Q: What is the target?

A: A RelE/ParE family toxin of a type II toxin-antitoxin system, from the PVC group of bacteria. The site spans helices, a strand and a loop.

Q: The target sequence is: MKRKITFYETAEGASPVEKFLRKQTVQVRKAVAAGFMHIQNDTNPEHLFRKMTATDGLWEIRIKQGGNIFRLLCFFHGSELIVVASGFQKKTQKTPRQEIKTAEARKKDYFRRQAQ

The starting nanobody is: QVQLVETGGGLVQAGGSLRLSCAASGNILGLYRMGWYRQAPGKQRELVAAINIVDITKYADSVQGRFTISRDNAKNAVYLQMNSLTPEDTAVYFCNALNGVVGPRPGDNDYWGQGTQVTVSS

Structure prediction before any mutation:
């Protein structure tokens, strides 16, 4: 396994990404799990996992299932750890800009707490 | 209410392998973070391996590369494949199910099995 995926957690131990995924169908969760496996083995197709331009080092994981697109925003901690910061479905009322701001805030929180 | 039952423990020689199974009484594996913990005499219970609802795994450093956690949601079961066992792996192994939203809270119970003994002889 070339890389490891983990989820961002708040200071209280809550995982917003896990909460998001728990609301999805089992078919969506299986698709996410398969995508994560490919990313961790560095065998993913390029469209599944891409660096986002005009962000503070965010990457996007795109999962298609049942005619829907699910997006997970993540960042690297070093070269081998990928921290998933947020998830949303394209049909949500939130703008892409707001999701980027949320993920960037969580990235800052993550590294602030790692330095302590 | 969820009940967890571990099987597959026993006596094995160093260098050997065992496979533990954890059967759950409800359809919970897709909703819970599952884990294996162990407790040796005179020591605190420690995490051995965990697997979350999207198959992200975590291992204790002492077992990394030797143990593999997996789950089969259709069979409502979680497994721990233990290879290259040493006497230091001797312990009671417990299966655990945790609602992974925000740790244990009222109504979101942290469930434990009764444990299965693993004894590794030199």
């Amino acid at each position: 396994m070339k890389r490891k995926i983990t989820f961002y957690e708040t200071a209280e131990g809550a995982s917003p990404v896990e909460k998001f995924l728990r609301k999805q169908t089992v078919q969506v969760r299986k698709a996410v799990a398969a995508g994560f496996m490919h990313i961790q083995n560095d065998t993913n197709p390029e469209h599944l996992f891409r660096k986002m331009t005009a962000t503070d080092g965010l990457w996007e994981i795109r999962i298609k299932q049942g005619g829907n697109i699910f997006r997970l925003l993540c960042f690297f901690h070093g070269s081998e750890l990928i921290v998933v910061a947020s998830g949303f479905q394209k049909k949500t009322q939130k703008t892409p800009r707001q999701e980027i701001k949320t993920a960037e805030a969580r990235k800052k929180d993550y590294f602030r707490r790692q330095a302590q | 209410q969820v009940q967890l039952v571990e099987t597959g423990g026993g006596l094995v020689q160093a260098g050997g392998s065992l496979r533990l199974s954890c059967a759950a009484s409800g359809n919970i594996l897709g909703l819970y973070r599952m884990g294996w913990y162990r407790q040796a005499p005179g020591k605190q219970r420690e995490l051995v391996a965990a697997i979350n609802i999207v198959d992200i795994t975590k291992y204790a450093d002492s077992v990394q590369g030797r143990f593999t956690i997996s789950r089969d949601n259709a069979k409502n079961a979680v497994y721990l494949q233990m290879n290259s066992l040493t006497p230091e792996d001797t312990a009671v192994y417990f299966c655990n199910a945790l609602n992974g939203v925000v740790g244990p809270r009222p109504g979101d119970n942290d469930y434990w099995g009764q444990g299965t003994q693993v004894t590794v002889s030199s």

How should I read your answers?

A: All structures and binding effects here are inferred by computation, not observed. Numbering runs sequentially along each chain, without an antibody scheme. Edits are always to the binder.

Q: Do Asn99Asp, Gly100Leu and Val102Ser in CDR3 make a better binder?

A: Yes, a better one is predicted, and it becomes the current lead. Leu100 rests against target Glu18, Ser102 gives up valine's contact with Ala14, and position 99 still only grazes Arg22. Leucine's added surface may help, but no edit is isolated.

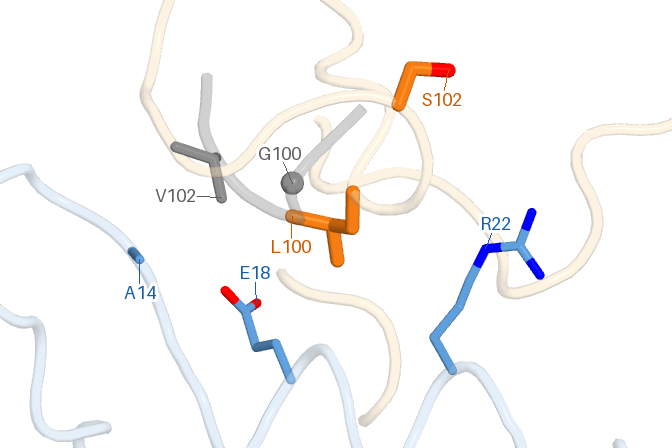
Gly100Leu and Val102Ser near target Ala14, Glu18 and Arg22, with old side chains gray, new ones orange and target residues blue. Dashes in these pictures mark polar contacts in a single prediction; the description keeps to bonds found in a majority of the models.

Q: Does Gly30Asp in CDR1 make it less sticky?

A: No, it is predicted to be stickier and takes the lead. Glycine offered target Arg29 only a backbone hydrogen bond. Aspartate forms a salt bridge with it, the likely gain.

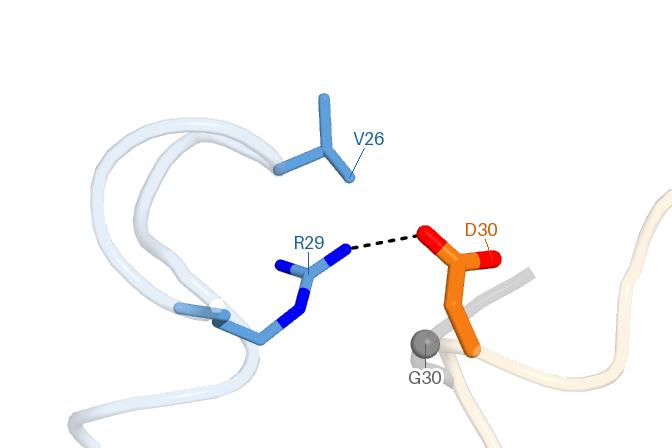
Gly30Asp beside target Val26 and Arg29.

Q: Does Leu100Tyr improve recognition?

A: No, predicted recognition is about the same, so leucine stays. Tyrosine turns light contacts with target Ser15 and Glu18 into firmer ones and hydrogen-bonds to Glu18. However, binder Ile56 loses target Phe7 and binder Val101 loses Arg22, perhaps cancelling the benefit.

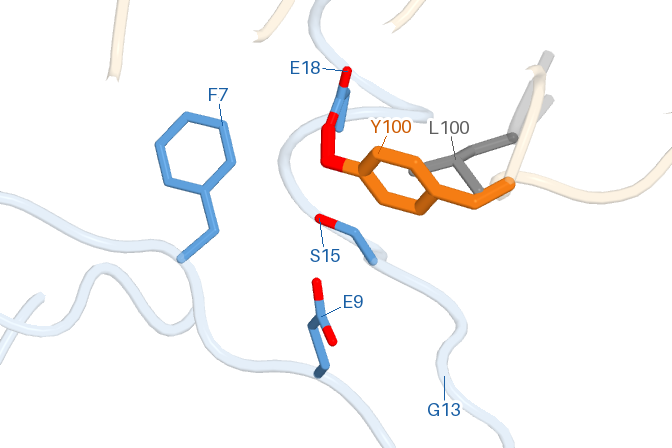
Leu100Tyr among target Phe7, Glu9, Ser15 and Glu18.

Q: Is it better with Ile53Tyr in CDR2, plus Asp99Glu and Leu100Gln?

A: No, it is predicted to be far poorer. In the current lead, Ile53 nestles among target Glu18, Leu21, Arg22 and Arg29, and Asp99 pairs with Arg22. The variant has no reliable placement, so crowding by tyrosine is only a guess.

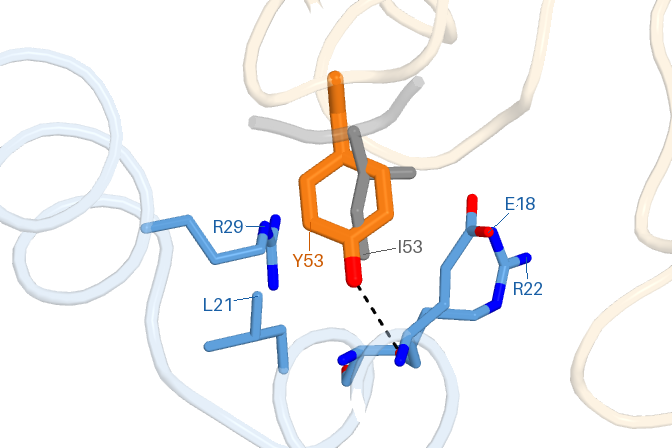
Ile53Tyr with target Glu18, Leu21, Arg22 and Arg29.

Q: Is it less sticky with Arg33Ser in CDR1?

A: Yes, much less, by prediction. Arginine forms salt bridges with target Glu9 and Glu18, and no dependable binding geometry emerges without it. Short, neutral serine presumably cannot serve this acidic patch.

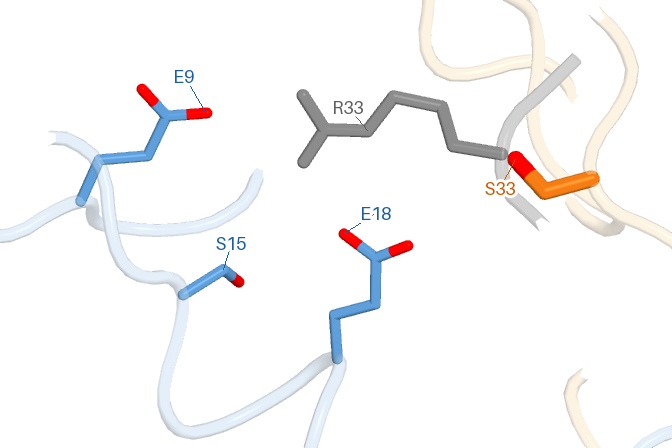
Arg33Ser near target Glu9, Ser15 and Glu18.

Q: Does Ile56Gln in CDR2 improve recognition?

A: No, predicted recognition worsens. Isoleucine lies against target Ile5, Phe7 and Phe36. Glutamine keeps only Phe7, hydrogen-bonding to its backbone and to Thr6. The binder shifts, and its Asp30 loses the bridge to Arg29. Polar bonds seem a poor trade for hydrophobic contact here.

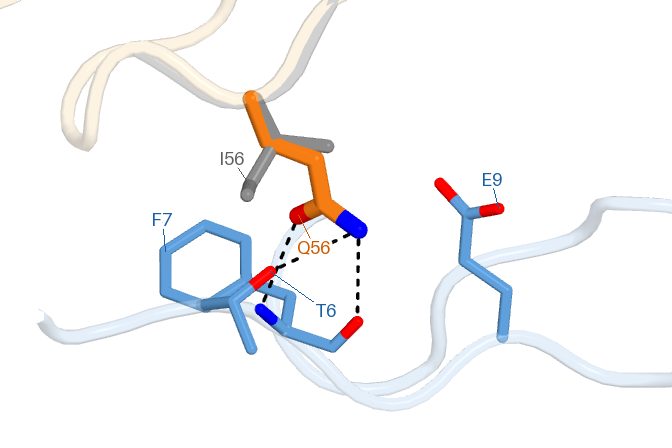
Ile56Gln near target Thr6, Phe7 and Glu9, with the old binder overlaid on the new pose.

Q: Do Ile53Phe and Asp55Glu in CDR2 make a better binder?

A: No, a poorer one is expected. Phenylalanine keeps isoleucine's neighbours, but Glu55 loses aspartate's contact with target Ala33, and the bridge from binder Asp30 to Arg29 breaks. Either larger side chain could be disturbing the fit.

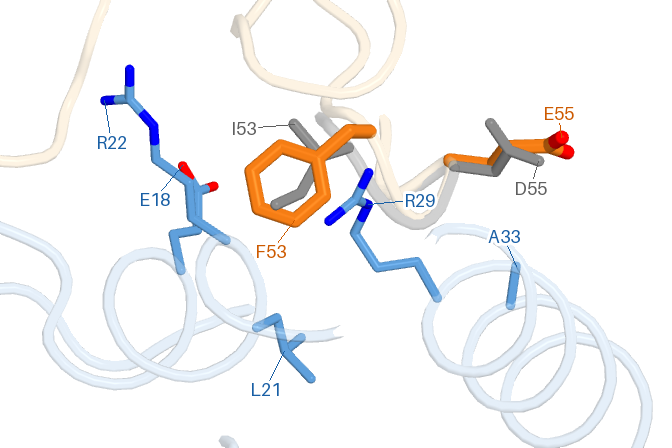
Ile53Phe and Asp55Glu with target Leu21, Arg22, Arg29 and Ala33.

Q: Do Val101Ser and Asp110Glu in CDR3 reduce stickiness?

A: No, predicted stickiness rises, and both are kept. Serine retains valine's contact with target Lys19 but leaves Arg22, against which binder Asp99 now settles. Binder Leu100 gains a backbone bond with Ser15, while binder Arg33 loses its Glu18 bridge. Neither residue at 110 steadily touches the target. The loop may sit better, though credit cannot be divided.

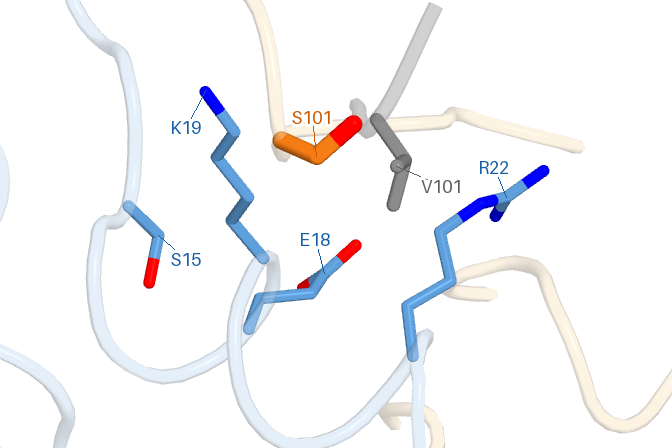
Val101Ser near target Ser15, Glu18, Lys19 and Arg22.

Q: Do Leu31Trp in CDR1 and Ser101Thr improve recognition?

A: No, predicted recognition worsens sharply. Tryptophan loses leucine's backbone hydrogen bond to target Arg22. Threonine contacts Arg22 instead of Lys19, and binder Asp99 no longer rests against that arginine. Added bulk may unsettle this area.

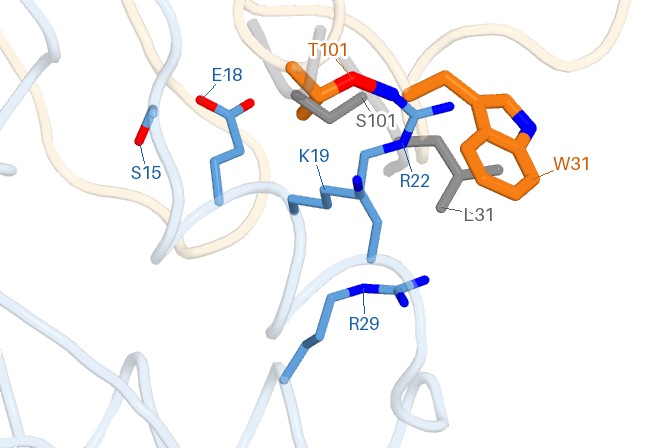
Leu31Trp and Ser101Thr near target Lys19, Arg22 and Arg29.

Q: Is it better with Tyr32Phe in CDR1 and Ser101Arg?

A: No, it is predicted to be poorer. Phenylalanine drops tyrosine's faint contact with target Arg22, and Arg101 leaves Lys19 to skim Arg22. Binder Asp99 and Leu100 lose their recent gains. Positive charge probably suits these basic neighbours badly, though either edit could contribute.

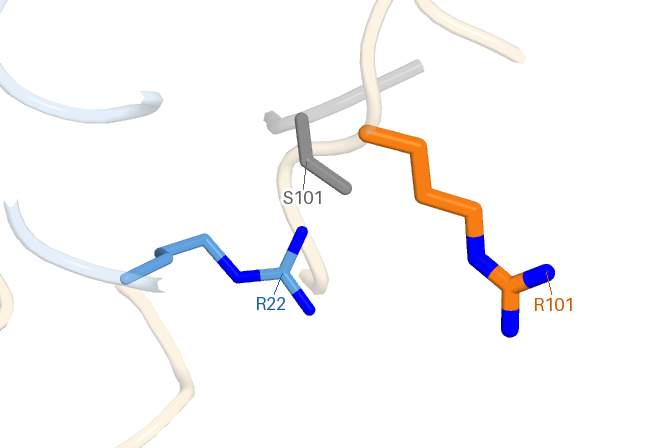
Ser101Arg near target Arg22, with the old binder overlaid on the new pose.

Q: Does Ile56Leu make it less sticky?

A: No, it is modelled as stickier and becomes the current lead. Both residues touch target Ile5, Phe7 and Phe36, so the contacts do not explain the gain. Leucine's branching may simply fit better.

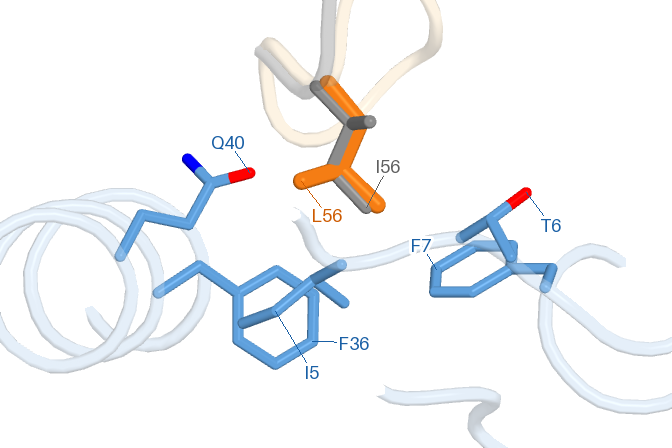
Ile56Leu with target Ile5, Phe7 and Phe36.

Q: Does Leu56Ala improve recognition?

A: No, predicted recognition worsens. Alanine loses target Phe7 and hardly reaches Ile5 and Phe36. Binder Asn52 picks up Phe7, but a methyl group apparently leaves too much hydrophobic surface uncovered.

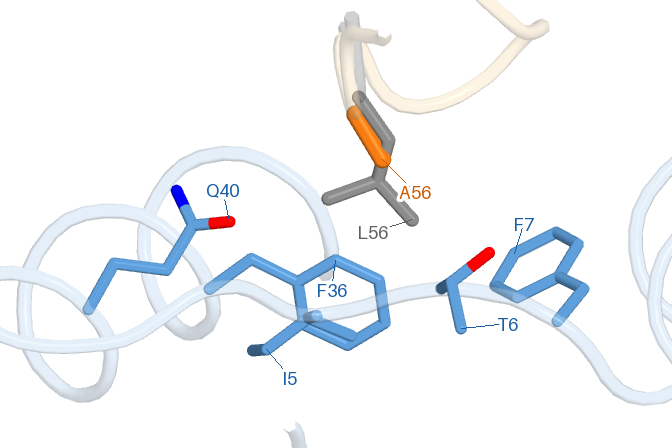
Leu56Ala with target Ile5, Phe7 and Phe36.

Q: Do Leu100Arg and Gly103Ala in CDR3 make a better binder?

A: Yes, a better one is predicted, and both carry forward. Arginine keeps leucine's contact with target Glu18 and backbone bond with Ser15, adding a salt bridge to Glu9 and a hydrogen bond to Gly13's backbone. Alanine leans on Glu12, which glycine only brushed. Arginine plausibly complements this acidic region, but either edit may help.

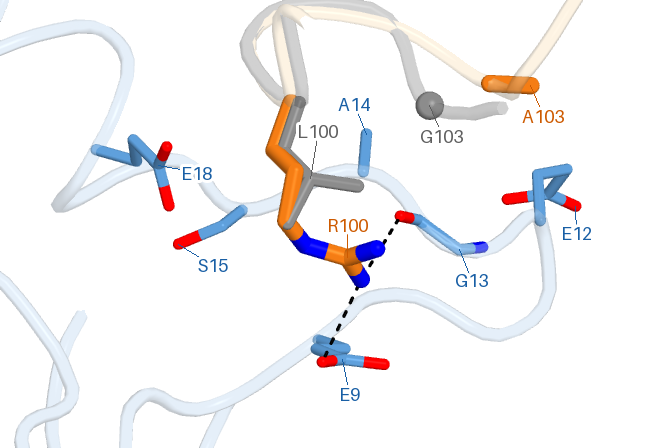
Leu100Arg and Gly103Ala near target Glu9, Glu12, Gly13, Ser15 and Glu18.

Q: Is it less sticky with Tyr32Arg?

A: Yes, far less, by prediction. Where tyrosine grazed target Arg22, arginine presses a like charge against it. The binder shifts, and its Leu31 and Asp99 lose contacts with Arg22. Repulsion is the likely cause.

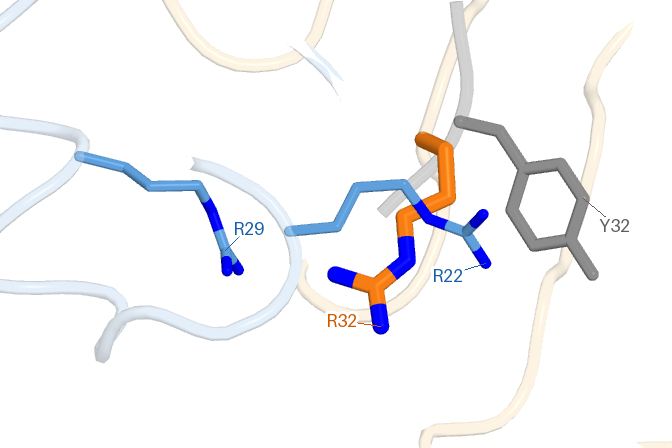
Tyr32Arg near target Arg22 and Arg29.

Q: Do Asp55Gly, Leu56Ile and Asp99Arg improve recognition?

A: No, predicted recognition falls steeply. Gly55 loses target Ala33, Ile56 keeps the same partners but reverses an earlier gain, and Arg99 replaces a salt bridge to Arg22 with like charge. Binder Thr57 and Arg100 also lose their bonds to Lys4 and Glu9. The charge reversal is suspect, but not isolated.

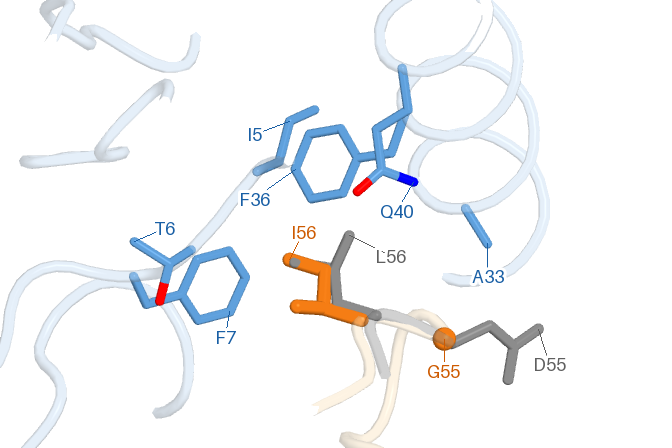
Asp55Gly and Leu56Ile near target Ile5, Phe7, Ala33 and Phe36.

Q: Is it better with Asp30Tyr and Arg33His?

A: No, they are predicted to be on par, so the current lead stands. Tyrosine lies against target Arg29 in place of aspartate's salt bridge and backbone bond. Histidine only brushes Glu18, as Arg33 does by now. Position 33 may matter less with binder Arg100 serving the acidic patch.

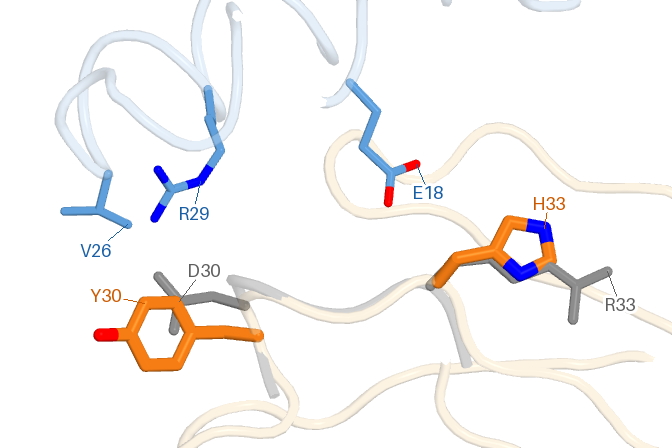
Asp30Tyr and Arg33His near target Glu18, Val26 and Arg29.

Q: Which design is best overall?

A: The lead from the Leu100Arg and Gly103Ala step, with a confidently modelled interface and far better predicted binding than the start. It carries Gly30Asp, Ile56Leu, Asn99Asp, Gly100Arg, Val101Ser, Val102Ser, Gly103Ala and Asp110Glu.

Its sequence is: QVQLVETGGGLVQAGGSLRLSCAASGNILDLYRMGWYRQAPGKQRELVAAINIVDLTKYADSVQGRFTISRDNAKNAVYLQMNSLTPEDTAVYFCNALDRSSAPRPGDNEYWGQGTQVTVSS

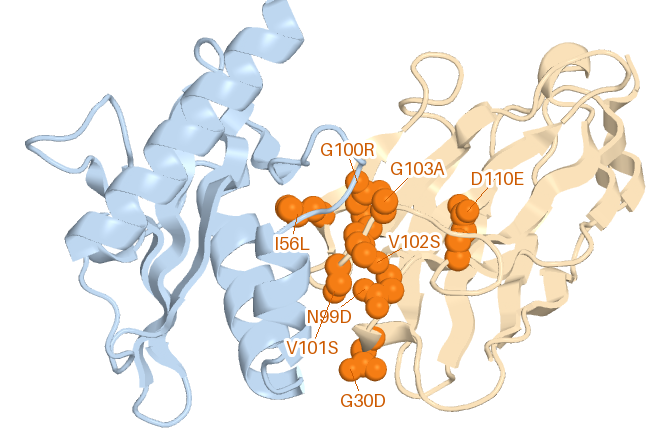
The final complex, with the target pale blue, the binder pale orange and side chains that differ from the start as orange spheres.

Q: What does this target want from a binder?

A: The predictions favor a hydrophobic CDR2: binder Ile53 against target Leu21, the untested Val54 among Phe7, Leu21, Val32 and Phe36, and leucine at 56 covering Ile5, Phe7 and Phe36.

Around it, they favor complementary charges: binder Asp30 facing target Arg29, Asp99 facing Arg22, and Arg100 reaching Glu9, with a small serine at 101. Tyrosine at 30 with histidine at 33 is tolerated.

They disfavor glutamine or alanine at 56, serine at 33 (tried before Arg100 was present), and positive charge near target Arg22, most clearly at binder position 32. Aromatics at 31 and 53 also fare badly, though only ever alongside other edits.